# Nanobody edits against the antitoxin RelB

The surface this nanobody covers on the bacterial antitoxin RelB is mostly helical, with a short loop and the edge of a strand alongside. It mixes hydrophobic side chains with polar and charged ones. Nothing here is measured: every structure and outcome is a computed prediction.

Target sequence: MLESRVQEGKKGMTYGVEYLTVVQREDIPRLDTAIFMNAKKAIETKLQTAPAVFGKPLRQSLKGHRSLRVEDYRIVYRVESDIVVIIAMRHRRDVYHIAEMRV

Starting nanobody: EVQLVESGGGLVQTGGSLRLSCTASGSISDFFFMGWYRQVPGTQYELVAGIISFIGTFYEDSVKGRFTISRDNAKNTLYLQMNSLKPEDTGMYYCAGSHLGLKKQSWGQGTQVTVSS

In silico complex, binder last:
Amino acid sequence: MLESRVQEGKKGMTYGVEYLTVVQREDIPRLDTAIFMNAKKAIETKLQTAPAVFGKPLRQSLKGHRSLRVEDYRIVYRVESDIVVIIAMRHRRDVYHIAEMRV
Amino acid sequence: EVQLVESGGGLVQTGGSLRLSCTASGSISDFFFMGWYRQVPGTQYELVAGIISFIGTFYEDSVKGRFTISRDNAKNTLYLQMNSLKPEDTGMYYCAGSHLGLKKQSWGQGTQVTVSS
Repeated sequence: MLESRVQEGKKGMTYGVEYLTVVQREDIPRLDTAIFMNAKKAIETKLQTAPAVFGKPLRQSLKGHRSLRVEDYRIVYRVESDIVVIIAMRHRRDVYHIAEMRV
Repeated sequence: EVQLVESGGGLVQTGGSLRLSCTASGSISDFFFMGWYRQVPGTQYELVAGIISFIGTFYEDSVKGRFTISRDNAKNTLYLQMNSLKPEDTGMYYCAGSHLGLKKQSWGQGTQVTVSS
């Protein structure tokens, strides 16, 4: 039963990452440098490796989604099979309202 | 500050092609986002195509399959190849980018594209 202890995503070390078009159009272009660099690192080191371990599970209207902290920003995402789908990348003040409008 | 200067706009008939160029005063490899916006006066800017450094390219649905964004780091130039142009593509086209180390987006002055029937 040792194989049942190893998460499937950790064998390959890599989940795919997909971004909603609206994230690419509206969220990423407006990030400042520090947030962009830290978000990229967080996606590569945390979400692409263990997305169900990192981040905080969300409730109610965003049930099934998770939130990862990057300084004052949040990355709202969900895991679909071996793909992480990025829903929003915004300041913590706005991110959950914006994510609700996109799900 | 990095300056962006667009060129290549003009008047073209429906079905025609244009290639827009955007030359940067510095290295474009330091932009984590570069893209082309368009605007008809009195409307909001529309991002029609973009490159995000760790994601790739994306396009608005209305231009997908007709427009191609690319860049040449050696020439510090971003391109937009526009094929099968339609009158609805008419507008002022702006190059814009988000540069590593700068807080504000850089924007060019724009180049006019006019597509006649």

Residues are numbered sequentially along each chain, not by an antibody scheme. Each mutant is made from, and compared with, the parent sequence, meaning the best design so far.

## CDR3 and the aromatic residues of CDR1 and CDR2

How does S98R+Q105M affect the predicted favourability of binding? It goes up, and both edits are kept. The binder's Ser98 and Gln105 each hydrogen-bond to the backbone of the target's Pro29. Arg98 keeps its bond and also lies against Pro29 and Arg30, while Met105 only grazes Pro29. The longer reach of arginine may explain the gain, though neither edit is tested alone.

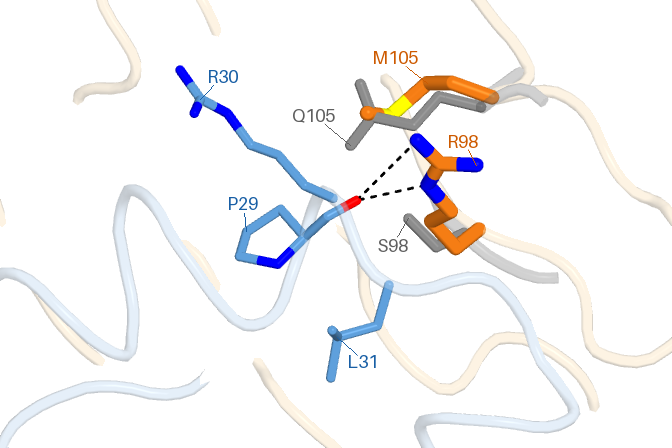
S98R+Q105M beside the target's Pro29, Arg30 and Leu31, with old side chains gray, new ones orange and target residues blue. The close-ups each come from a single predicted structure, whose polar contacts are dashed; the text goes by what most predictions agree on, which may be fewer bonds.

How does modelled binding shift, if at all, with F33Y? It shifts downward, and Phe33 stays in the binder. Either ring rests on the target's Pro29, so the contacts do not explain the loss. The added hydroxyl may lack a partner.

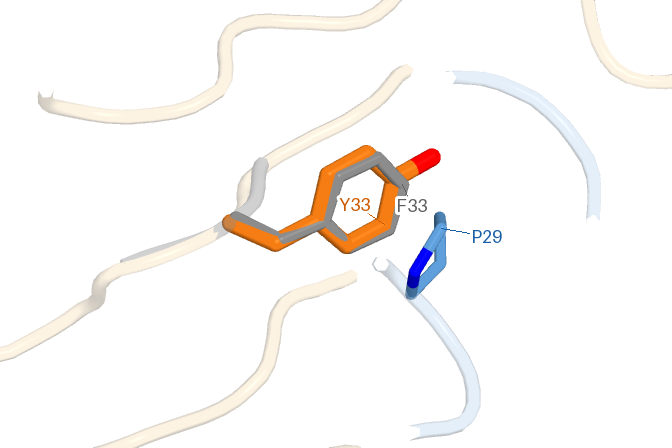
F33Y beside the target's Pro29.

Does F54G+K104G leave predicted binding better or worse? Better, and this becomes the parent sequence. The binder's Phe54 lies against the target's Lys40, whereas Gly54 makes no lasting contact, nor does either residue at 104. Elsewhere, the binder's Phe32 gains the target's Ile28, and its Leu47 and Ile52 gain Pro29, while Leu100 leaves Thr33. The glycines may let the loops settle differently, but their contributions cannot be separated.

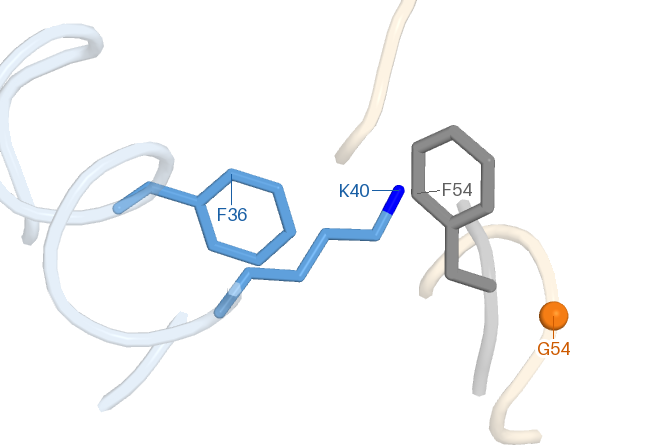
The F54G edit with the target's Phe36 and Lys40.

Does predicted binding drop with R98S+G104K? Yes, steeply, so the parent sequence stands. In it, Arg98 hydrogen-bonds to the backbone of the target's Pro29 and Leu31, lies along both and Arg30, and forms a salt bridge with Asp32. The mutant has no reliable docked position. Losing that network is a plausible cause, although Lys104 returns at the same time.

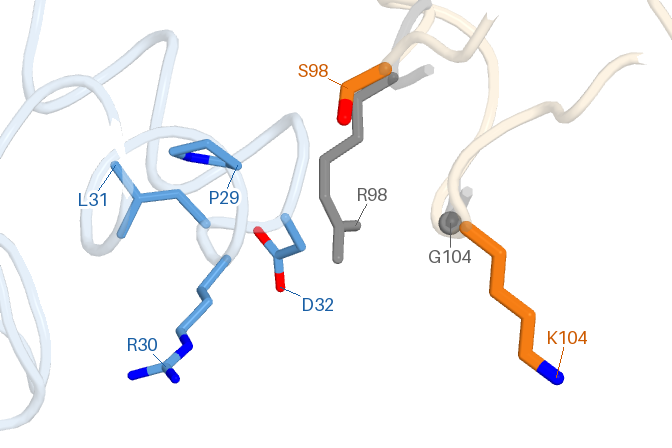
R98S+G104K with the target's Pro29, Arg30, Leu31 and Asp32.

## The helix around the target's Gln24 and Arg25

Would you expect F58W to help the binder engage the target? No, it should hinder engagement greatly, and it is dropped. The binder's Phe58 covers the target's Gln24 and Arg25, but Trp58 keeps only Arg25, and the binder's Leu47 loses Pro29. The larger ring probably fits poorly and displaces nearby packing.

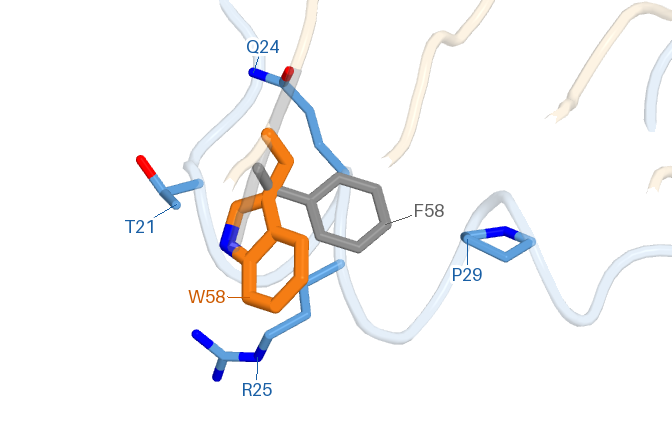
F58W with the target's Thr21, Gln24, Arg25 and Pro29.

Does F58W+L100V make a better or a worse binder in the model? A far worse one, and neither edit is kept. Trp58 meets the target's Thr21 and Arg25 but misses Gln24, while the shorter Val100 trades Phe36 and Met37 for Thr33. Other contacts rearrange, with the binder's Leu47 and Ile52 both leaving Pro29. Since F58W alone is already costly, the valine's effect is unclear.

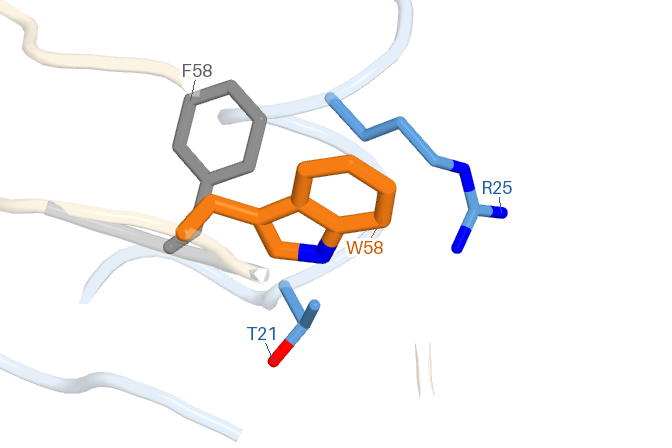
The F58W edit by the target's Thr21 and Arg25, with the old binder laid onto the new pose.

## CDR3 and the target's stretch from Pro29 to Asp32

What does R98S+L102Q do to the computed favourability of binding? It falls sharply, leaving the parent sequence unchanged. Ser98 only brushes the target's Pro29, and the binder's Leu47 and Ile52 lose that proline too. Gln102 preserves the backbone hydrogen bond that Leu102 makes to the target's Thr33. This points toward the missing arginine, without isolating it.

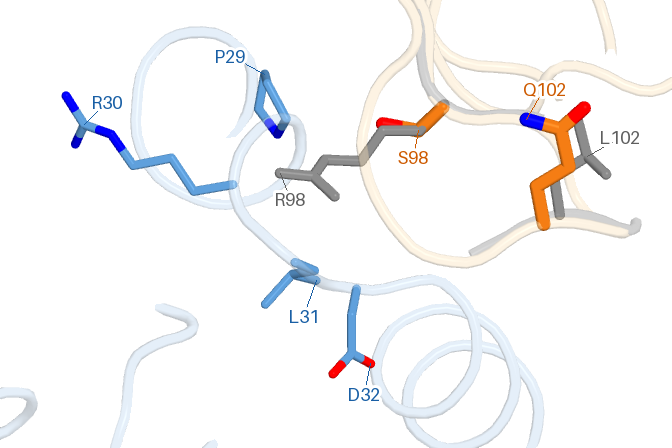
R98S+L102Q with the target's Pro29, Arg30, Leu31 and Asp32.

Which way does predicted binding move with R98Q+L100F? Far downward, and the pair is discarded. The model cannot place this mutant with confidence. Glutamine is shorter than Arg98 and uncharged, while phenylalanine puts a rigid ring where Leu100 meets the target's Phe36 and Met37. Either change could be responsible.

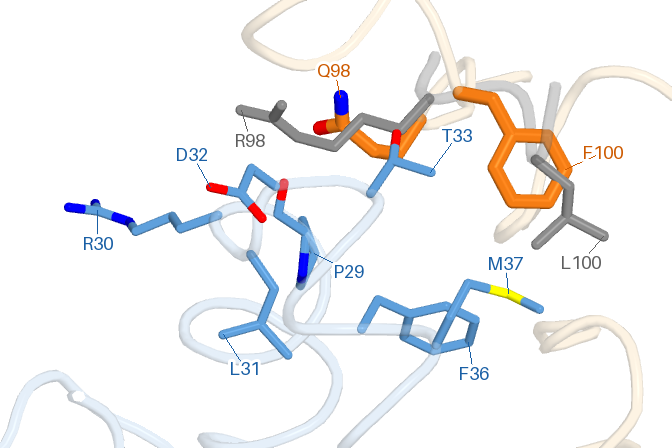
R98Q+L100F with the target's Pro29 to Thr33, Phe36 and Met37.

Is modelled binding better or worse with R98K? Neither; it looks about equal, and Arg98 is retained. Lys98 keeps the hydrogen bonds to the backbone of the target's Pro29 and Leu31, but lacks arginine's packing and its salt bridge to Asp32. The binder's Leu47 also loses Pro29. A long, positive side chain reaching those backbone carbonyls seems to matter more than the salt bridge.

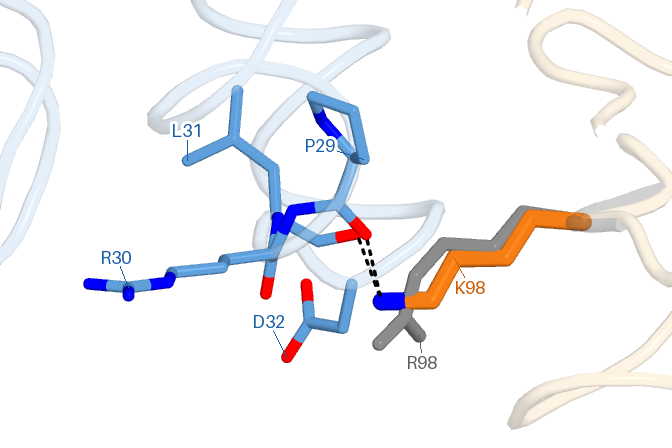
R98K with the target's Pro29, Arg30, Leu31 and Asp32.

## CDR2 and CDR1 across the target's hydrophobic face

Does I55V+G56D lower predicted binding? Yes, severely, so neither edit goes forward. In the parent sequence, Ile55 sits against the target's Tyr19 and Gln24, and Gly56 just skims Gln24. The mutant finds no dependable pose. Valine shortens a packing side chain and aspartate adds bulk and charge close to the target, so both are suspects.

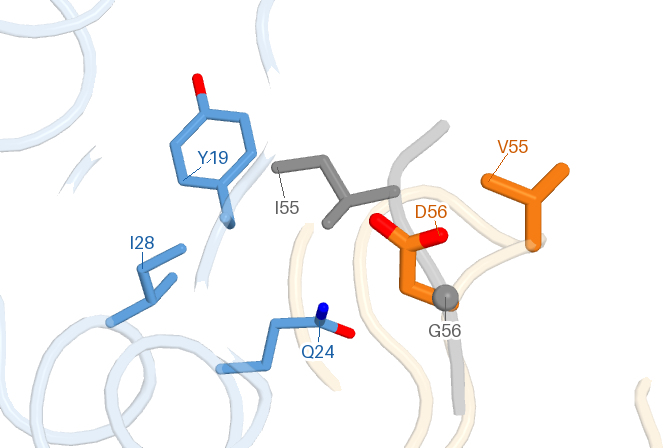
I55V+G56D near the target's Tyr19, Gln24 and Ile28, with the mutant laid onto the earlier design's pose.

Should I52V help the binder engage the target? No, it is expected to hinder engagement, and Ile52 remains. Isoleucine touches the target's Gln24, Ile28 and Pro29, whereas valine reaches only the first two. Removing a methyl group probably loosens the fit.

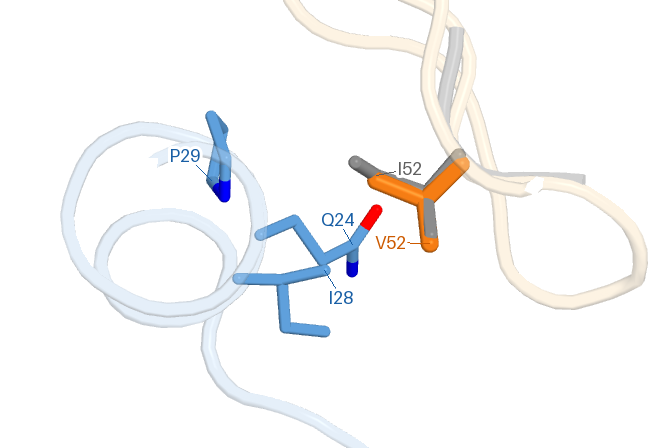
I52V with the target's Gln24, Ile28 and Pro29.

Does F32W give a better or a worse predicted binder? A better one, and it joins the parent sequence. Like phenylalanine, the binder's Trp32 lies against the target's Ile28, Thr33 and Phe36, but it adds a hydrogen bond to Thr33. The binder's Ile52 and Ile55 gain Phe36, while Ile52 loses Pro29 and Leu100 loses Phe36. A broad ring carrying a hydrogen-bond donor seems well suited to this mostly hydrophobic patch with its one hydroxyl.

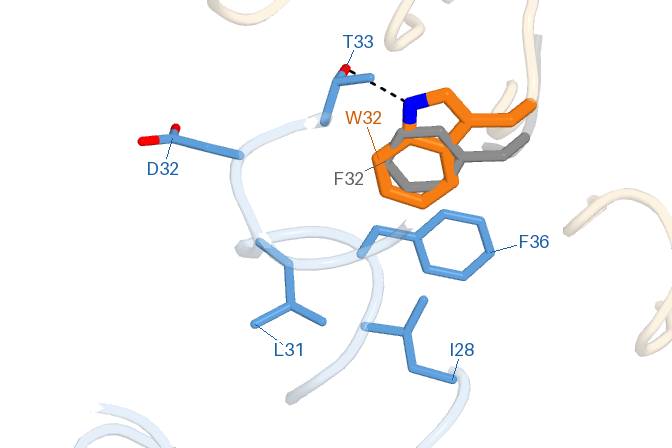
F32W with the target's Ile28, Leu31, Asp32, Thr33 and Phe36.

With Trp32 in place, how does F58W affect the predicted favourability of binding? It goes down a long way, and Phe58 stays. Trp58 exchanges the target's Gln24 for Thr21 while keeping Arg25, and the binder's Leu47 again loses Pro29. The repeated pattern suggests that this site suits the smaller ring.

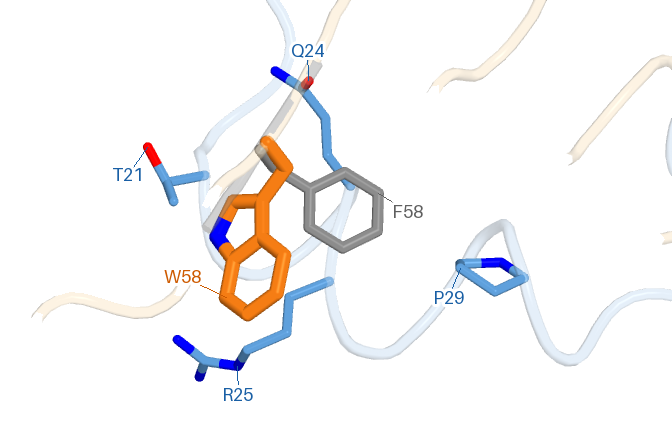
F58W with the target's Thr21, Gln24, Arg25 and Pro29.

How does computed binding shift with G56I? It shifts steeply downward, and the glycine is kept. The binder's Gly56 makes only faint contact with the target's Gln24, yet with isoleucine no convincing complex emerges. There may be no room for a side chain, or the loop may need a backbone shape that glycine allows. Either would also fit the earlier Asp56 mutant.

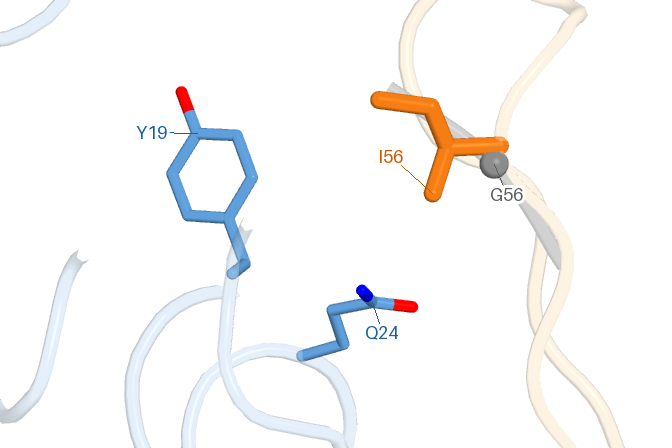
G56I with the target's Tyr19 and Gln24.

Does I55S leave predicted binding better or worse? Much worse, so the parent sequence is unchanged. The binder's Ile55 spans the target's Tyr19, Gln24 and Phe36, while the serine mutant has no trustworthy pose. A small polar side chain probably cannot replace that hydrophobic contact with the two aromatic rings.

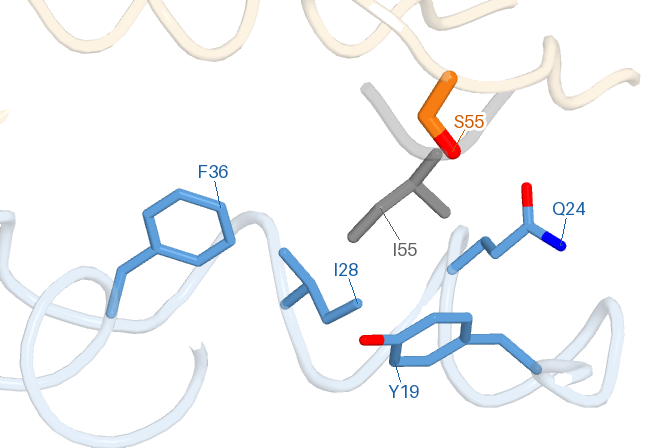
I55S near the target's Tyr19, Gln24, Ile28 and Phe36, with the mutant laid onto the earlier design's pose.

Does modelled binding drop with W32G+G56D? Yes, heavily, and both edits are set aside. No reliable docked arrangement is found. Glycine removes the ring that covers the target's Ile28, Thr33 and Phe36, along with its hydrogen bond, while aspartate replaces the binder's apparently sensitive Gly56. The loss cannot be assigned to one edit.

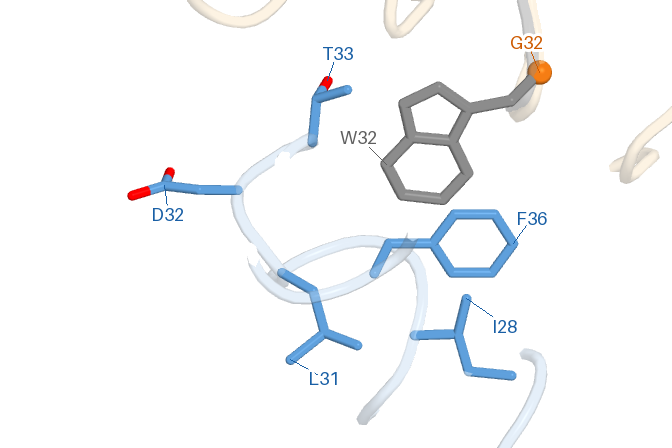
The W32G edit near the target's Ile28, Leu31, Asp32, Thr33 and Phe36, with the mutant laid onto the earlier design's pose.

## The whole interface

The best design carries F32W+F54G+S98R+K104G+Q105M. It is predicted to bind far better than the starting nanobody, with a confidently modelled interface.

Final nanobody: EVQLVESGGGLVQTGGSLRLSCTASGSISDFWFMGWYRQVPGTQYELVAGIISGIGTFYEDSVKGRFTISRDNAKNTLYLQMNSLKPEDTGMYYCAGRHLGLKGMSWGQGTQVTVSS

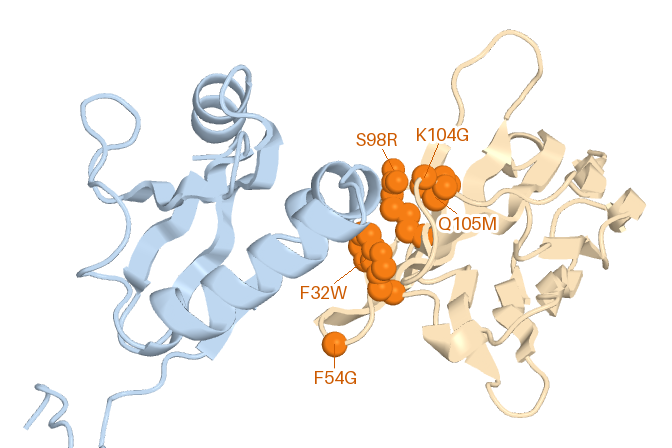
The final complex, with the target pale blue, the binder pale orange and side chains that differ from the start as orange spheres.

The predictions favor a binder that covers the target's Ile28, Thr33 and Phe36 with a large aromatic, preferably Trp32. They favor isoleucines at binder positions 52 and 55, together spanning the target's Tyr19, Gln24, Ile28 and Phe36. Phenylalanine suits binder position 33, on Pro29, and position 58, on Gln24 and Arg25. Position 98 favors arginine or lysine, reaching the backbone of the target's Pro29 and Leu31. The binder's Leu47 on Pro29, Leu100 on Met37 and His99 backbone bond to Thr33 complete the interface, though none is tested alone.

The predictions argue against tyrosine at binder position 33, tryptophan at 58, valine at 52, serine at 55 and replacing Gly56. Serine or glutamine in place of Arg98 also looks risky, although each is seen only alongside another edit.